# Editing a helical minibinder against a Rhodococcus PE domain protein

The target is a PE domain-containing protein from Rhodococcus, possibly just one domain of it. Its site is a long, mostly helical surface of nonpolar side chains bordered by charged and polar ones.

Target sequence: MSSPEQSIQLDDDVAGAAAGELLGVATRVVEMKKRFVEAAEAFEADARLDGDVMPASKATVDFFKKAASEAGSNLVDSSDKLEQIGNAINGRIAEGQFEQAQTVSEVGAVDSGGTPR

Starting binder, 70 residues in two helices: MSREERELRELLRAVRALRREVREIDARLAPVEAAFPAETREMRETVDAAQDLIDILERIIERLIRAFRR

Backbone model:
């Protein structure tokens, strides 16, 4: 005999742990953006000799700075989404077993969630 | 597929795209390290840390997708 409540409880425990990990990782993602930017700037500082950077070094500096900026922006966007999803999951778990009200899914044939075109 | 699962799959796709970007940085870093080993140390450490973080994110998102599946 399988119980939807046991399945939901297991999923809630897994989801809760994962949501907590997402929220904890979000701060590491922001720190990683700073590390990328700082590392690119440190390389630039070492490659500048009296303002005369060899052409190959200049291209490399330009690439690292651009890549750090792009990766940094994507990390920030990901961090925002991680926080939104983690908070949403935790909120649904904290409101209890609303997902366990999947018995309402027996009424799901009402098509209230869908938007037929 | 639920709305939550769809959003998590979109996030997973974004994380995999980020991994691709970091791998591109890694690939371009390697020859520069041969010429400037001390000067690239921080970038090497950052790339390695980012790859580890991306691996963690992917595993977390995959676990969440399983939690929302039926």

Every structure and every effect on binding described here is a computational prediction, not an experimental measurement. Each variant is built on, and compared with, the best design so far, called the template.

## Variant 1: V32Y, F36E, E42V

Together, V32Y, F36E and E42V are expected to enhance affinity. Binder Tyr32 keeps valine's packing on the target's Phe43 and Thr60 but gives up Phe64, which binder Ile25 now reaches. Binder Glu36, in the loop, loses phenylalanine's contact with target Phe43, while binder Val42 adds the target's Ala42 to its contact with Ala39. The added nonpolar packing may outweigh the losses, though no single edit can take the credit. This variant becomes the template.

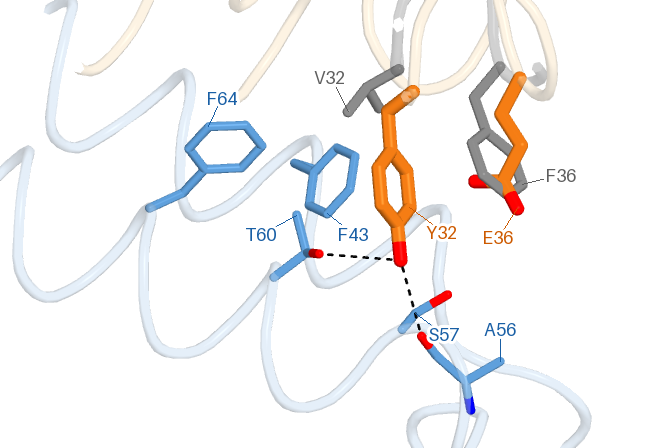
V32Y and F36E near target Phe43, Thr60 and Phe64, with old side chains gray, new ones orange and target residues blue. Dashes in these pictures mark polar contacts in a single prediction; a bond that most other predictions lack is treated as absent in the text.

## Variant 2: I25T, Y32F, E39Q

The combination of I25T, Y32F and E39Q is expected to hurt badly. No reliable pose emerges, so only the old contacts offer clues. Binder Ile25 sits against the target's Phe36, Phe64 and Ala67, a greasy patch that a smaller, polar threonine probably suits less well. Y32F also removes a hydroxyl near target Thr60, and E39Q removes a charge beside target Asp46.

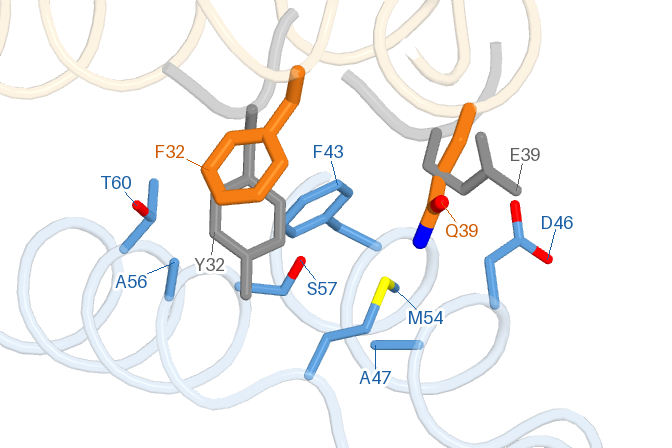
Y32F and E39Q with target Phe43, Asp46 and Thr60.

## Variant 3: E4R, I25Y, V42G

A large drop in affinity is expected from E4R, I25Y and V42G, and the binder cannot be placed with confidence. Arginine replaces the glutamate that pairs with target Arg92, tyrosine may crowd the space binder Ile25 fills, and glycine both removes binder Val42's packing and tends to weaken helices. Any of these could contribute.

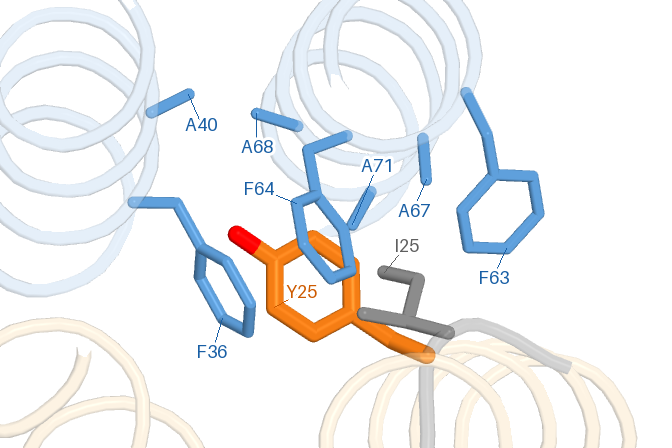
I25Y among target Phe36, Phe63, Phe64 and Ala67.

## Variant 4: L18E, R28K

L18E with R28K is expected to reduce affinity. Binder Glu18 still touches target Leu75, now hydrogen bonding to its backbone and contacting Asn74 too. Binder Lys28 keeps arginine's packing on the target's Phe63 and Phe64 and adds Thr60. More contacts thus give a poorer result, perhaps because one hydrogen bond does not repay the cost of putting a charge against a leucine.

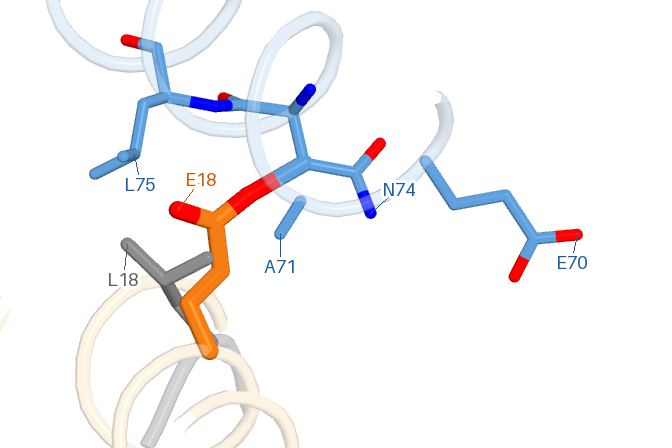
L18E beside target Ala71, Asn74 and Leu75.

## Variant 5: E4R, E45S

Pairing E4R with E45S is expected to hurt severely, and leaves the pose uncertain. Binder Glu45 only grazes target Arg35, whereas binder Glu4 forms a salt bridge with target Arg92. Turning that attraction into repulsion is the likelier cause, although serine may also weaken the second helix.

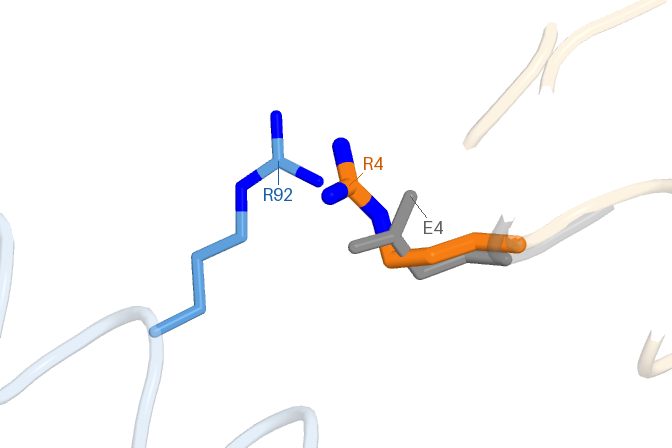
E4R beside target Arg92, with the variant laid onto the earlier design's pose.

## Variant 6: E24K, L57D

With E24K and L57D, affinity is expected to fall sharply, and no dependable complex is found. Binder Glu24 lies at the rim, just brushing target Phe63. Binder Leu57 rests on the target's Val25, Val29 and Leu82, where aspartate would probably bury a charge without a partner.

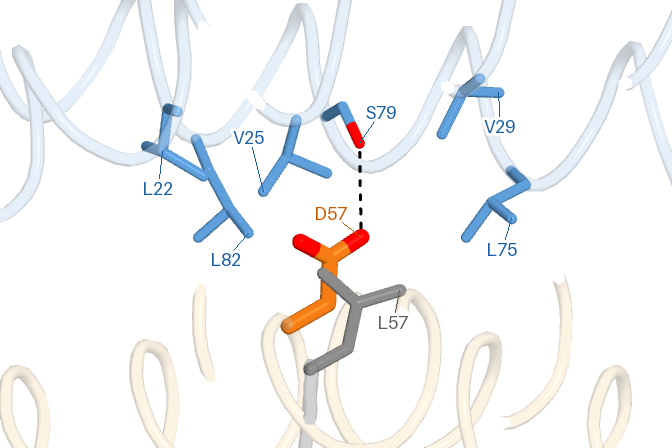
L57D facing target Val25, Val29 and Leu82.

## Variant 7: Y32F, R63H, L64R

Y32F, R63H and L64R are expected to reduce affinity greatly, again without a trustworthy pose. The shorter, mostly neutral histidine is a poor substitute in binder Arg63's salt bridge with target Glu21. L64R brings a charge to where leucine packs on the target's Ala18 and Leu22. Both are plausible liabilities, as is losing the hydroxyl of binder Tyr32.

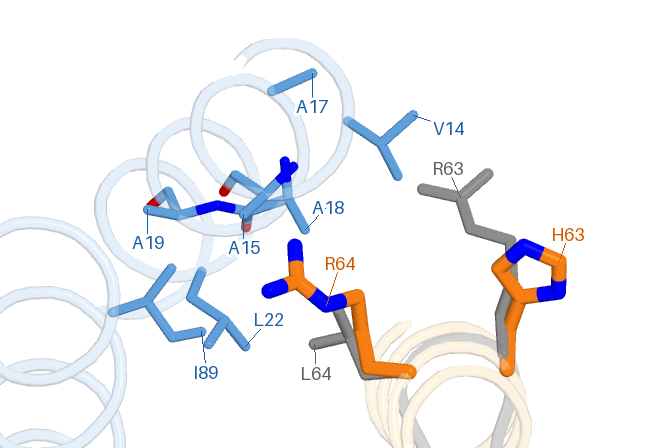
L64R and R63H near target Ala15, Ala18 and Leu22, with the variant laid onto the earlier design's pose.

## Variant 8: E21Q, E39D

E21Q and E39D are expected to help. Binder Gln21 keeps glutamate's hydrogen bond to target Asn74, and binder Asp39 still touches target Asp46, now with their like charges close together. These contacts do not explain the gain, though a neutral amide may sit more comfortably near target Glu70. Both edits enter the template.

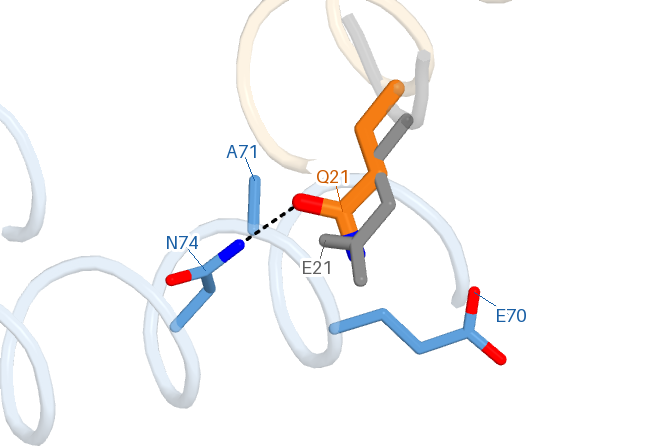
E21Q beside target Glu70, Ala71 and Asn74.

## Variant 9: I25L, R28Q, L53F

The set I25L, R28Q and L53F is expected to hurt considerably. With no credible pose, the cause stays open. Leucine changes the branching at binder position 25, and glutamine shortens the side chain lying across the target's Thr60, Phe63 and Phe64. Phenylalanine may be too bulky where binder Leu53 meets the target's Arg28, Val29 and Met32.

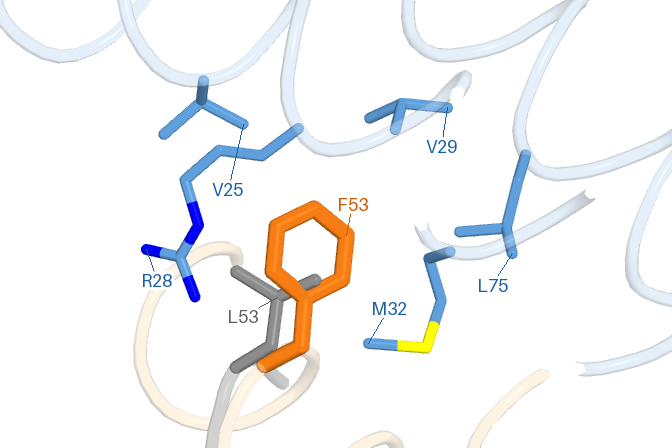
L53F against target Arg28, Val29 and Met32.

## Variant 10: E4R, P37R, A50Q

Lower affinity is expected for E4R, P37R and A50Q. The pose shifts, and binder Arg4 touches target Ile89 but faces Arg92 as a like charge. Binder Arg37, unlike the proline it replaces, packs on target Phe43 and hydrogen bonds to the backbone of Phe43 and Met54. Binder Gln50 keeps alanine's contacts with the target's Met32 and Phe36.

The first helix gains packing while the binder's Val42, Met43 and Leu57 each lose some. Those losses and the missing salt bridge may outweigh the new contacts.

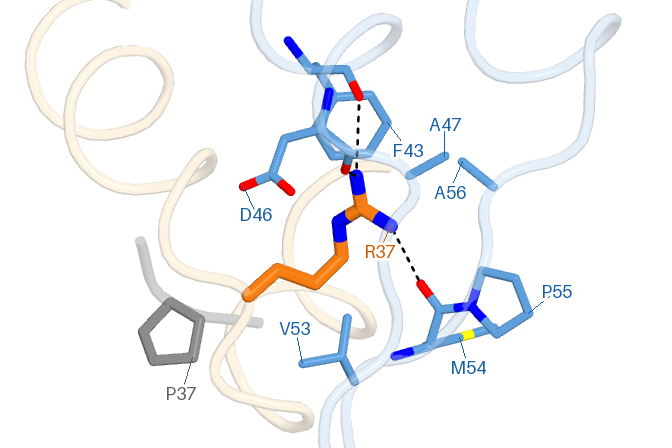
P37R near target Phe43 and Met54, with the old binder laid onto the new pose.

## Variant 11: I25Y, D39L, M43F

Combining I25Y, D39L and M43F is expected to reduce affinity steeply, and the model settles on no clear pose. Binder Ile25 and Met43 both pack on target Phe64, so two aromatic rings there may overfill the space. The effect of leucine beside target Asp46 cannot be separated out.

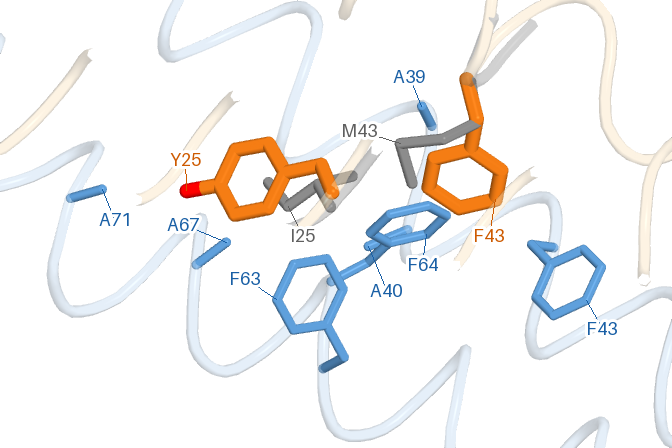
I25Y and M43F around target Ala40, Phe64 and Ala67.

## Variant 12: Q21E, A49L

Q21E plus A49L is expected to hurt a great deal. Binder Glu21 retains the hydrogen bond to target Asn74, and binder Leu49 packs on the target's Met32 and Arg35, which alanine hardly reaches. Binder Leu53 gains target Val25 while binder Leu57 loses target Val29. Such modest changes do not account for so large a loss, though the direction fits a preference for glutamine at binder position 21.

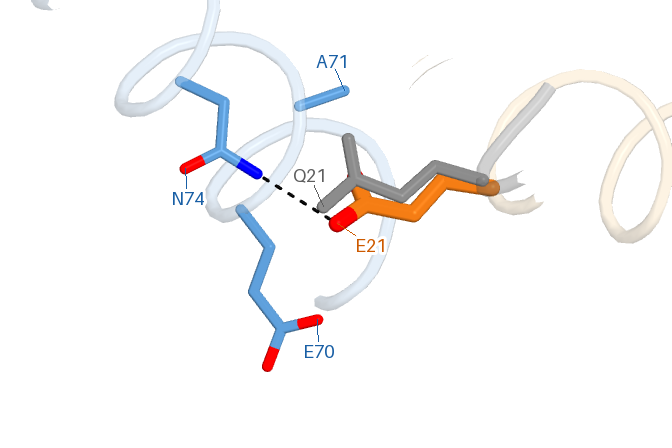
Q21E beside target Glu70, Ala71 and Asn74.

## Variant 13: Y32W, A38N

Y32W and A38N are expected to leave affinity about the same. In the current template, binder Tyr32 hydrogen bonds to target Thr60 and the backbone of Ala56. Tryptophan keeps the Thr60 bond and the packing on Phe43, trading the Ala56 bond for contact with Ser57. Binder residue 38 only skims target Asp46 either way. An aromatic ring with a hydrogen-bond donor seems to suit position 32, and the template is unchanged.

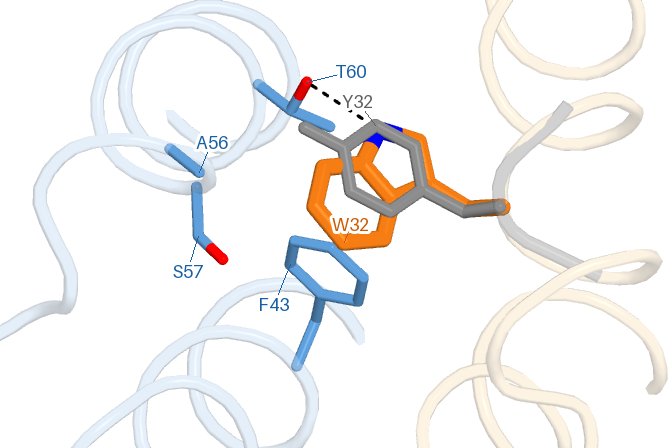
Y32W with target Phe43, Ala56, Ser57 and Thr60.

## Variant 14: I25F, E45L, R63Y

A major loss of affinity is expected with I25F, E45L and R63Y, for which no convincing pose appears. Phenylalanine may crowd the target's Phe36 and Phe64, and tyrosine cannot maintain the salt bridge to target Glu21. Binder Glu45 has little direct contact to lose.

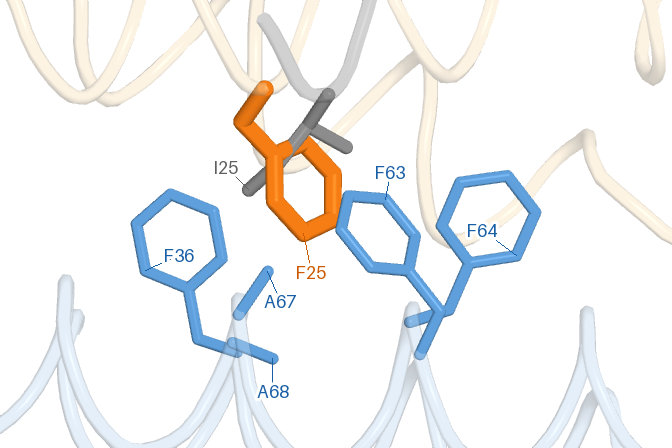
I25F among target Phe36, Phe64 and Ala67.

## Variant 15: A14E, D39M

A14E and D39M are expected to enhance affinity. Binder Ala14 offers only a backbone hydrogen bond to target Asn74, whereas Glu14 forms a salt bridge with target Lys81, despite lying near Asp77. Binder Met39 removes the like-charge pairing with target Asp46 and extends its packing to Phe43 and Ala47.

Elsewhere, the binder's Glu4, Ala49 and Ile56 gain packing, while Ile25 and Leu57 lose some. Either edit could be helping, and both are carried into the template.

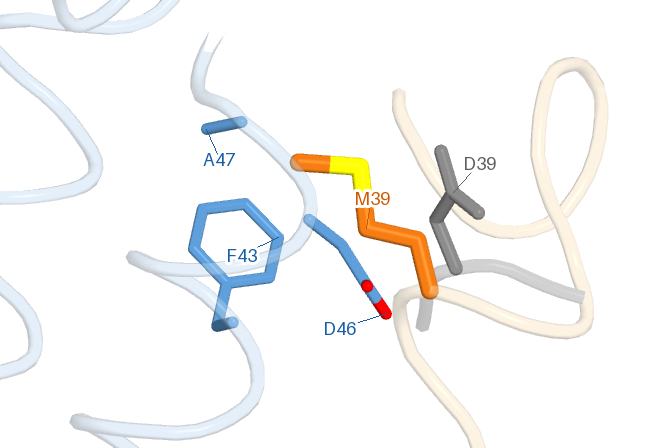
D39M against target Phe43, Asp46 and Ala47.

## Variant 16: E14A, L29F, I56R

Together, E14A, L29F and I56R are expected to hurt substantially. Binder Ala14 gives up the salt bridge with target Lys81, and binder Arg56 loses isoleucine's packing on target Val25. Binder Phe29 meets target Phe64 just as leucine does. The second helix gains some packing elsewhere, but binder Glu4 stops packing on the target's Ile89 and Arg92, and binder Leu18 leaves target Asn74. The lost charge pair and nonpolar contact probably both matter.

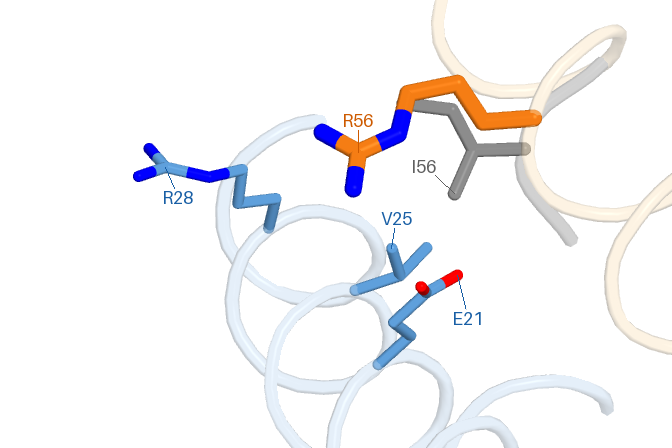
I56R near target Glu21, Val25 and Arg28.

## The best design

Variant 15 is the best overall, with a confidently modelled interface and a large expected gain in affinity over the start. Its net edits are A14E, E21Q, V32Y, F36E, E39M and E42V.

Final sequence: MSREERELRELLREVRALRRQVREIDARLAPYEAAEPAMTRVMRETVDAAQDLIDILERIIERLIRAFRR

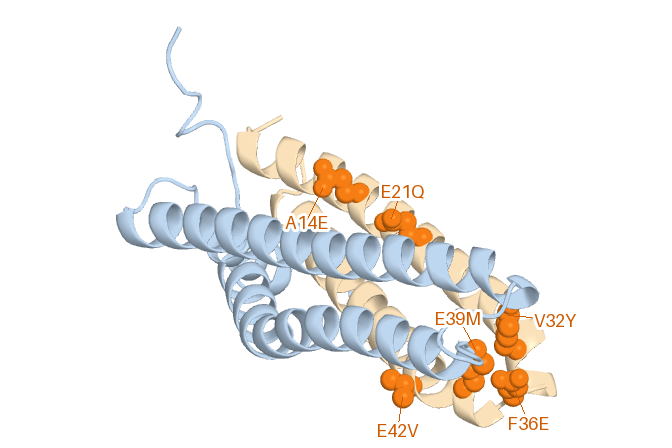
The final complex, with the target pale blue, the binder pale orange and side chains that differ from the start as orange spheres.

## What this target wants

The predictions favor a nonpolar stripe along both binder helices. Binder Leu11 and Leu18 cover the target's Leu82 and Leu75, while binder Ile25, Leu29 and Met43 gather around target Phe64. The binder's Leu53, Ile56, Leu57, Ile60 and Leu64 line the target helix from Ala15 to Met32. At binder position 32, tyrosine or tryptophan can both pack on target Phe43 and hydrogen bond to Thr60, and methionine at 39 adds packing nearby.

Around this core, the favored pairings are binder Glu4 with target Arg92, Glu14 with target Lys81, Arg63 with target Glu21, and a neutral Gln21 with target Asn74.

The predictions disfavor charges at binder positions 18, 56, 57 and 64, arginine at 4, phenylalanine at 32, and every replacement tried for Ile25. Since edits always come in groups, these preferences are inferences, strongest where a pattern recurs.